# Side-chain swaps in a minibinder against a Pop8-like protein

The target is the Ribonucleases P/MRP subunit Pop8-like domain-containing protein from Apatococcus.

Target sequence: MNDAEAKELPGRPKGTPRCLSSSQTTLQLAVLFEGRERTLRQQALAKLLQASLKQLYGVIGGAVAFDILSYDEMSASARIQVNSRDELKLKTAAAVVSSHQGTPCLIQVRPTLPLS

Starting minibinder sequence: EREREREREREARERYRRIMKALSDLIKAIFKAGDDEDEEELQQLLYELLLSLNEEYWRAIERAREQ

Backbone model:
Amino acid sequence: MNDAEAKELPGRPKGTPRCLSSSQTTLQLAVLFEGRERTLRQQALAKLLQASLKQLYGVIGGAVAFDILSYDEMSASARIQVNSRDELKLKTAAAVVSSHQGTPCLIQVRPTLPLS
Amino acid sequence: EREREREREREARERYRRIMKALSDLIKAIFKAGDDEDEEELQQLLYELLLSLNEEYWRAIERAREQ
């Protein structure tokens, strides 16, 4: 794998995220494990979210592009950027996660409180 | 006493898993094809239900861990 492909733009993670010109929102996520205090790697969080999206919405509907902007491995907390049109899908996929590698866990999404 | 509490926790955990699985299966069945504007309100409702379930259940688990 090379990091010099002409298709990749500066400042983006590896992969093909959408251009930042579209409406974006930032979510705060934290992972809690039930039995033991476990660390969770950034890539594992991304895989958990991707697997849940695929499970709920299928291969096509679950192909949601998101970027992990920052990740704190000690607290298992992440700031994730996603297109606003996909925010609800991502939040729902996170809320459905109940285990990782057989260990019960919960992904908490910091609520964007609906203000009326 | 403590054995009854452990049994209640186990039953609550099993009920939570069944409800979460049922909700996941329901979401999958409703939204399998992808984008549908008419389903946005339903997805929001299902998300709020999931959130409420998770908060109630995991709060109980965290309290038990502190004991």

All structures and binding outcomes here are computed predictions, with no experiment behind them.

Candidate 1. Here's my read on S24R with W58R: probably a large gain in predicted affinity. Binder Ser24 only grazes the target, whereas the longer Arg24 lies against target Gln55 and Val96. At binder position 58, arginine gives up tryptophan's contacts with target Phe33, Glu34 and Cys105, keeps Leu106 and adds Gln108. Binder Arg17 also gains a salt bridge to target Glu34. Either swap could be responsible, and both carry forward into the parent sequence, the design on which the next candidate is built.

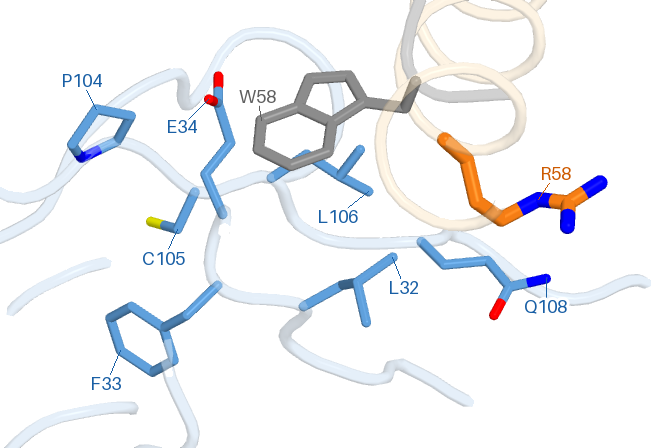
W58R, with the old side chain gray, the new one orange and target residues, including Phe33, Glu34, Leu106 and Gln108, blue. The close-ups each come from a single predicted structure, whose polar contacts are dashed; a bond that most other predictions lack is treated as absent in the text.

Candidate 2. The complex bearing Q43K and N54F is predicted to be far looser than with the parent sequence. Binder Gln43 hydrogen-bonds to target Tyr57, and binder Asn54 to the backbone of target Ala95 and Ile107. Phenylalanine's side chain cannot make such bonds, a plausible cost, but the candidate cannot be placed reliably enough to check.

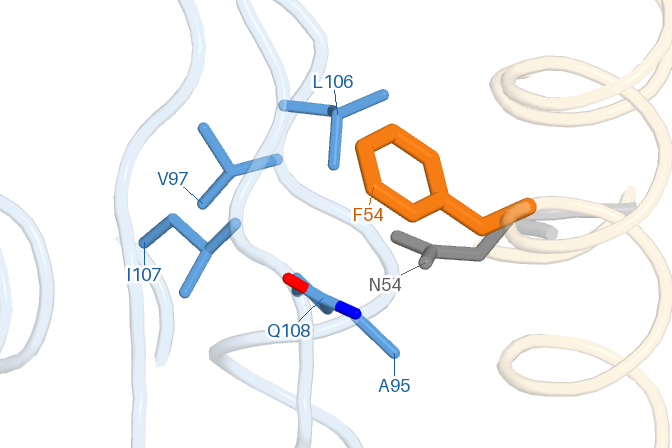
N54F laid onto the earlier design's pose, near target Ala95, Leu106 and Ile107.

Candidate 3. Swapping in R17I and I27M is expected to leave a much weaker binder. Binder Ile17 stays against target Pro104 but loses arginine's salt bridge to Glu34 and contact with Ser98. Binder Met27 keeps target Leu56 and loses Thr92. The missing charge, a poorer hydrophobic fit, or both could account for the drop.

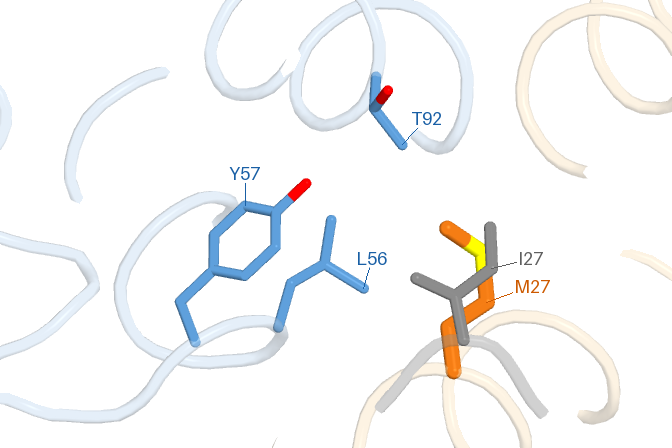
I27M beside target Leu56, Tyr57 and Thr92.

Candidate 4. Incorporating E40P and E55D leaves predicted affinity about the same. Both sit in the binder's second helix, where Glu40 merely brushes target Leu88 and Glu55 has no lasting partner. Neither replacement holds a contact, so there is probably little to gain or lose.

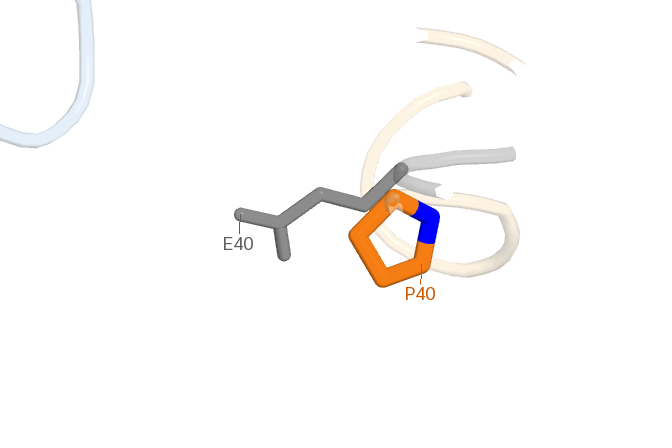
E40P, with no target residue close enough to be drawn.

Candidate 5. The variant with Q44L and N54D binds far worse, by prediction. In the parent sequence, Gln44 rests on target Leu88 and Asn54 bonds to the target backbone. Aspartate adds a charge and removes asparagine's hydrogen-bond donor, which may matter here. As with N54F, no dependable pose emerges, and the companion swap could share the blame.

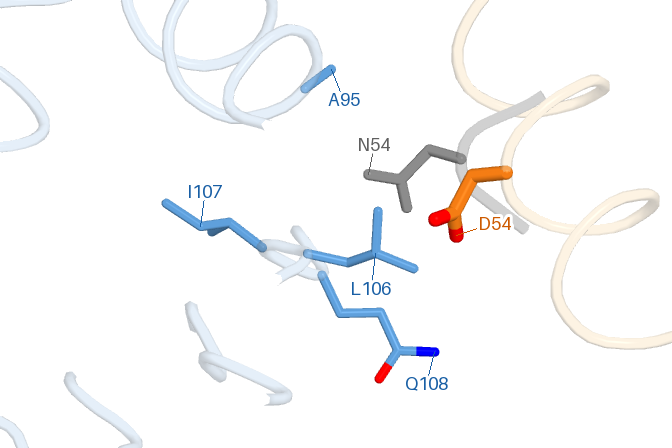
N54D near target Ala95, Leu106, Ile107 and Gln108.

Candidate 6. My read on R24W with I61Q is a large loss in predicted affinity. Binder Arg24 lies against target Gln55 and Val96, and binder Ile61 against target Leu32, Glu34 and Leu106. Rigid tryptophan may not fit where arginine can bend, and polar glutamine may suit the leucines poorly. These remain guesses because the candidate's placement is uncertain.

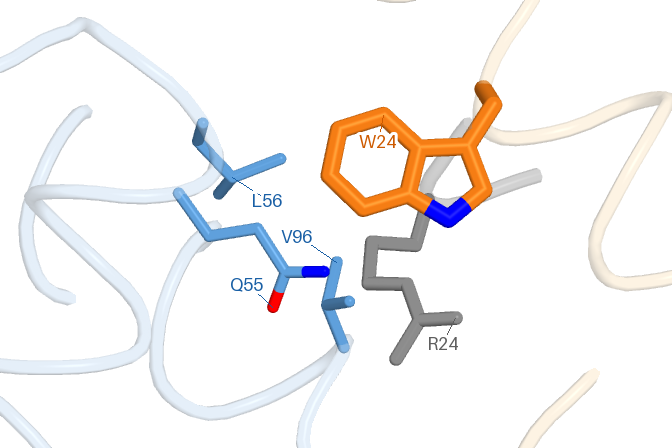
R24W beside target Gln55, Leu56 and Val96.

Candidate 7. With E9L and Q43L, the modelled complex is far tighter than with the parent sequence. Binder Leu9 reaches target Glu34, where Glu9 had no stable contact and may have been repelled. Binder Leu43 sacrifices glutamine's hydrogen bond to target Tyr57 but still nestles against Tyr57 and Leu88, adding Lys89 and Thr92. Elsewhere, binder Tyr16 gains target Ser98 and Leu106, while binder Arg17 loses its salt bridge. Broader nonpolar packing plausibly outweighs the lost bonds, though neither swap is tested alone. Both join the parent sequence.

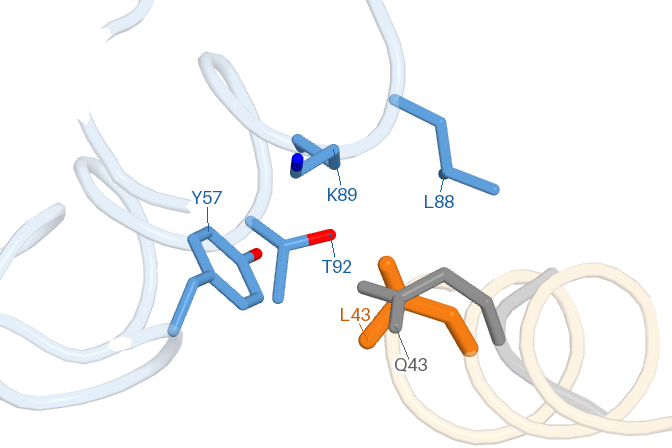
Q43L among target Tyr57, Leu88, Lys89 and Thr92.

Candidate 8. Swapping in Y47F and S52T is predicted to leave an about equally good binder. Binder Phe47 retains tyrosine's contacts with target Leu88, Lys91, Thr92 and Ala95 and adds Val109, suggesting that the hydroxyl is dispensable. Binder position 52 has no persistent target contact with either side chain. Neither swap is kept.

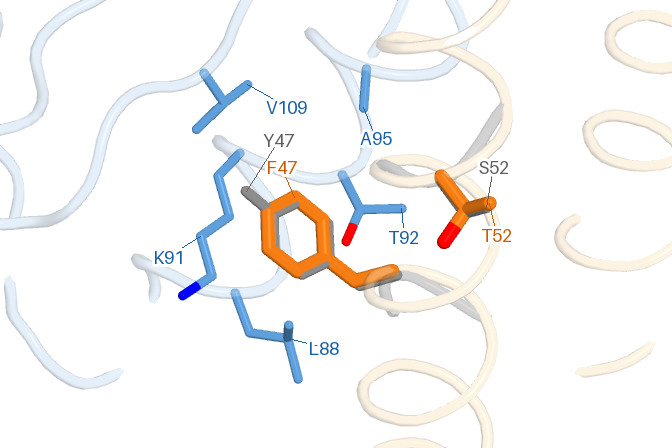
Y47F and S52T, with target Leu88, Lys91, Thr92, Ala95 and Val109.

Candidate 9. Incorporating K28R and Y47F makes no real difference to computed affinity. Binder Phe47 behaves as before. Binder Arg28 exchanges lysine's packing against target Gln55 and Leu56 for a hydrogen bond to the Gln55 backbone. The trade appears even, and the parent sequence stands.

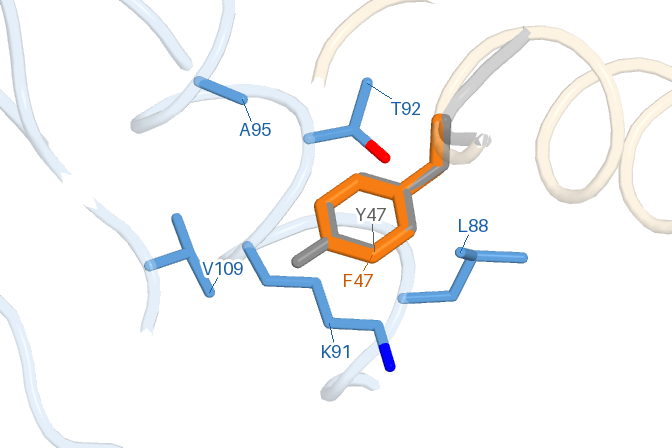
Y47F against target Leu88, Lys91, Thr92, Ala95 and Val109.

Candidate 10. The variant with L43I and Y57K is expected to bind far worse. Binder Ile43 keeps only target Leu88, losing Tyr57, Lys89 and Thr92, perhaps because it branches closer to the backbone than leucine. The binder's own Tyr57 hydrogen-bonds to target Glu34 and leans on Leu106. Lysine there keeps Leu106 and forms a salt bridge to Glu34, but that does not rescue the pair.

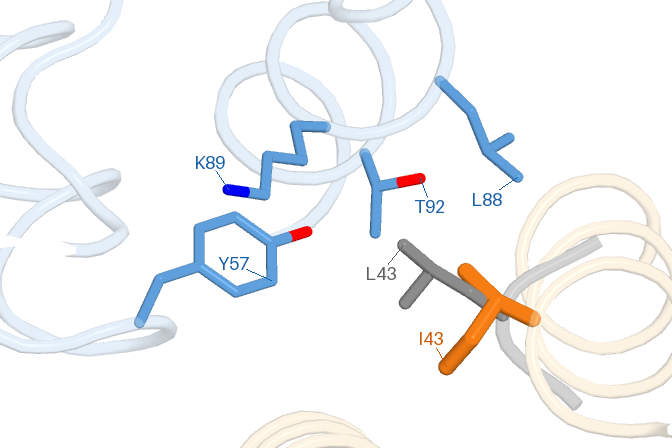
L43I among target Tyr57, Leu88, Lys89 and Thr92.

Candidate 11. Here's my read on Y47I with L50V: probably no real difference in predicted affinity. Binder Ile47 loses target Ala95 but holds Leu88, Lys91 and Thr92, while binder Val50 keeps leucine's partners, target Ala95 and Val96. This target helix seems to accept smaller hydrophobic residues, possibly helped by binder Leu51 now reaching target Val109. The swaps are not retained.

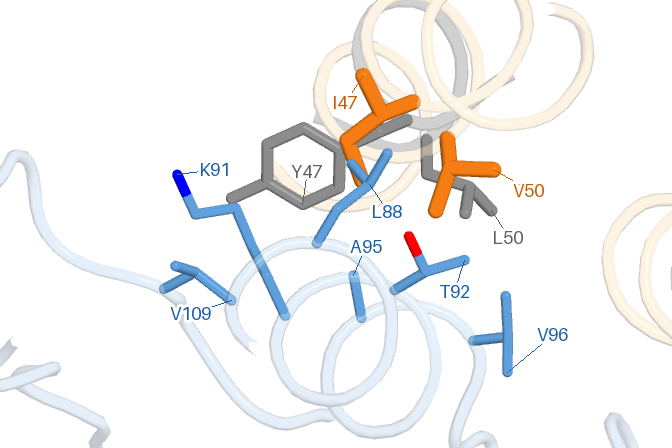
Y47I and L50V, with target Leu88, Lys91, Thr92, Ala95, Val96 and Val109.

Candidate 12. The complex bearing L9F and I27V is computed to be far looser than with the parent sequence. Binder Phe9 still meets target Glu34, and binder Val27 still meets target Leu56 and Tyr57, so the direct contacts do not explain the result. Indirect changes may contribute: binder Tyr16 loses target Leu106, and binder Leu43 loses target Tyr57.

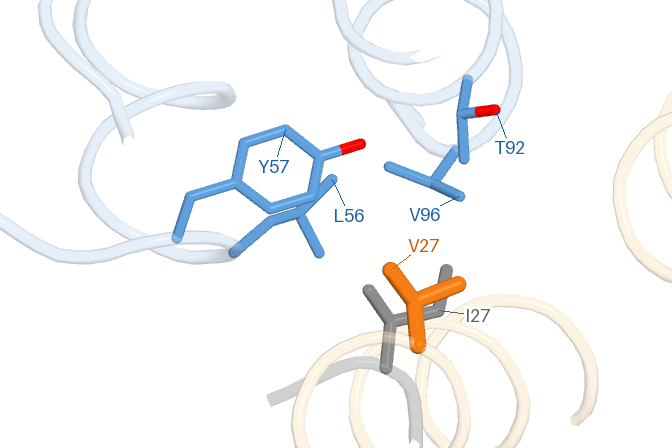
I27V near target Leu56, Tyr57, Thr92 and Val96.

Candidate 13. Swapping in L43F and E62Q leaves a binder of about equal predicted strength. Binder Phe43 gives up leucine's broad packing and only skims target Leu88, while binder position 62 grazes target Leu32 before and after. New contacts from binder Phe31 to target Lys89 and binder Leu50 to target Thr92 may compensate. Lost packing at position 43 is therefore not always costly, but the parent sequence stays unchanged.

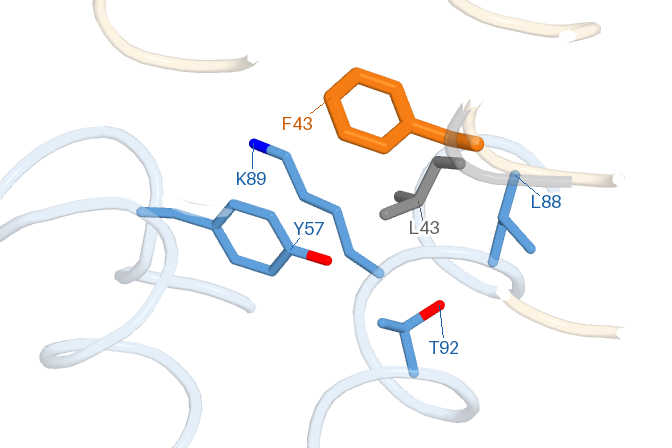
L43F with target Tyr57, Leu88, Lys89 and Thr92.

Candidate 14. Incorporating L43V and L50W sharply reduces predicted affinity. Binder Val43, branched like isoleucine, likewise keeps only target Leu88. Binder Trp50 trades target Val96 for Val109 and hydrogen-bonds to the Ala95 backbone, while binder Tyr47 loses target Leu88 and Thr92. Branching at position 43 or crowding by tryptophan could be at fault.

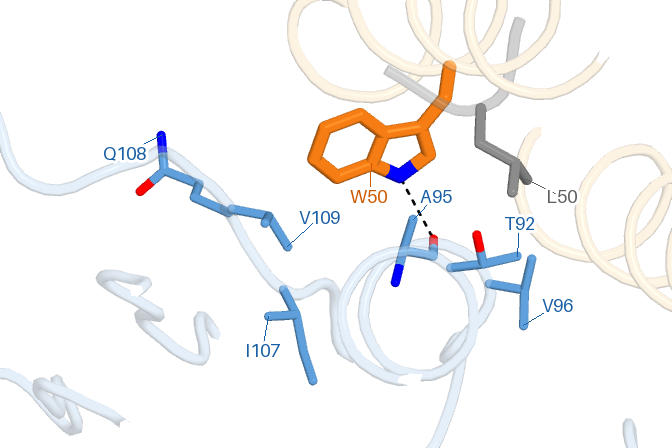
L50W near target Thr92, Ala95, Val96 and Val109.

Candidate 15. The variant with Y16N and K28R is predicted to bind about equally well. Binder Tyr16 covers target Ser98 and Leu106, whereas asparagine scarcely reaches Ser98. Binder Arg28 again bonds to the backbone of target Gln55. Since K28R also appeared in neutral candidate 9, the ring at position 16 looks optional. Neither swap carries forward.

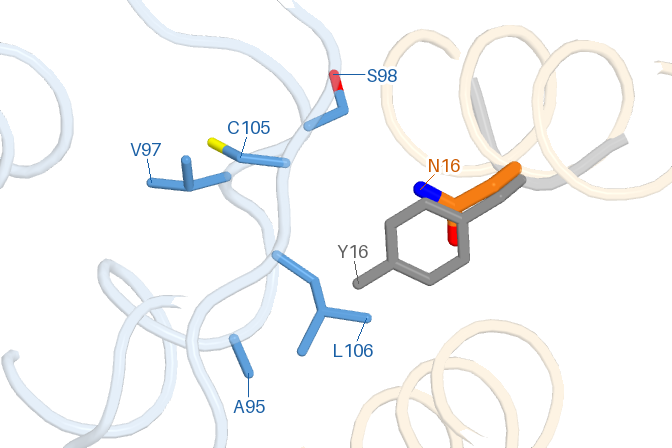
Y16N near target Val97, Ser98 and Leu106.

Candidate 16. My read on R24N with F31L is a loss in predicted affinity. In the current parent sequence, Arg24 lies along target Leu56 and Val96 and hydrogen-bonds to Ser98 and the Val96 backbone. Asparagine, probably too short, makes only glancing contacts. Binder Leu31 preserves phenylalanine's contact with target Tyr57, but binder Leu43 loses target Tyr57 and Leu88, so the cost may extend beyond position 24.

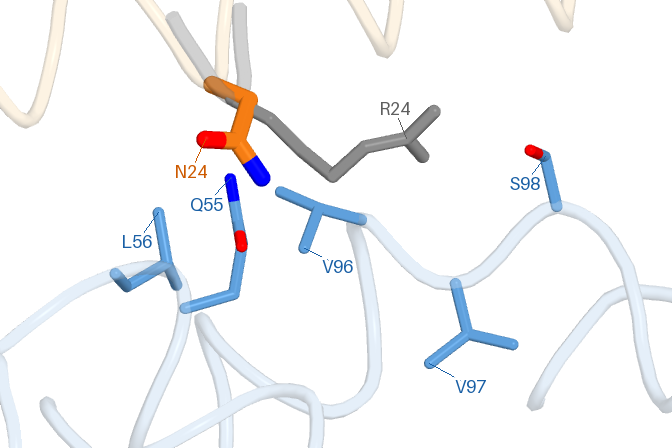
R24N with target Gln55, Leu56, Val96 and Ser98.

Candidate 17. With I27D and K28Y, the complex is expected to be looser than with the parent sequence. Binder Asp27 keeps isoleucine's partners, target Leu56 and Tyr57, and adds a hydrogen bond to Tyr57, which may not repay placing a charge on a largely nonpolar patch. Binder Tyr28 loses lysine's contact with target Gln55 and hardly reaches Leu56. Binder Arg24 also loses its bond to target Ser98.

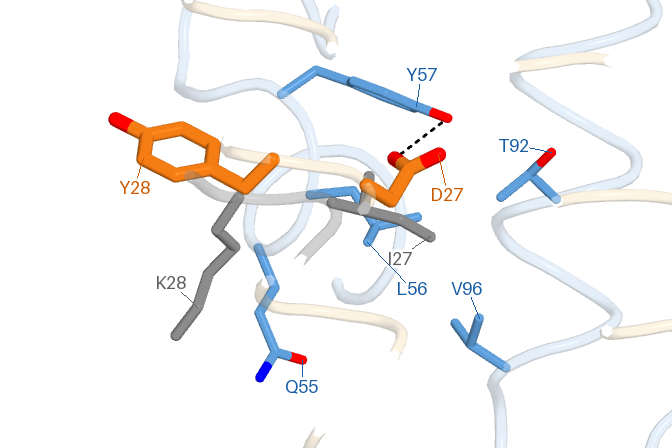
I27D and K28Y near target Gln55, Leu56 and Tyr57.

The best design overall is candidate 7, which carries E9L, S24R, Q43L and W58R and is predicted to bind far better than the starting minibinder.

Final sequence: ERERERERLREARERYRRIMKALRDLIKAIFKAGDDEDEEELLQLLYELLLSLNEEYRRAIERAREQ

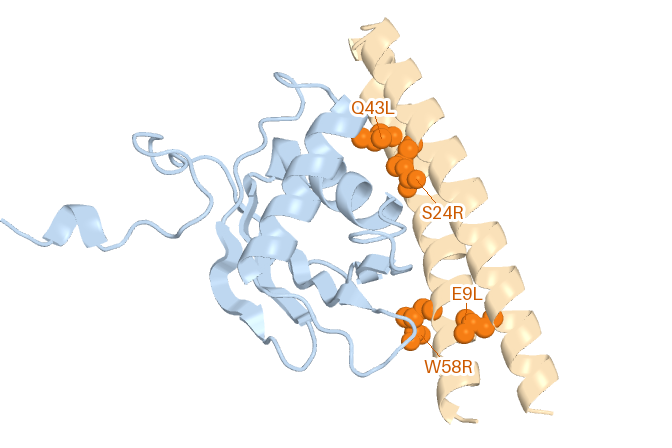
The whole final complex, with the target pale blue, the binder pale orange and side chains that differ from the start as orange spheres.

The predictions favor a hydrophobic binder face over target Leu56, Tyr57 and the helix spanning Leu88 to Val96, supplied by binder Ile27, Phe31, Leu43, Tyr47 and Leu50. Position 47 tolerates phenylalanine, or isoleucine alongside Val50, and position 43 tolerates phenylalanine. Around this face, they favor a long hydrogen-bond donor, binder Arg24, reaching target Val96 and Ser98, and a neutral amide, binder Asn54, meeting the backbone of target Ile107. Binder Leu9, Arg13, Tyr57 and Ile61 surround target Glu34 with packing, a salt bridge and a hydrogen bond, while binder Arg58 rests on target Leu32 and Gln108.

The predictions argue against isoleucine or valine at binder position 43, tryptophan at 50, and the replacements tried for Arg24, Ile27 and Asn54. Because every swap came with a partner, these warnings are inferences from pairs.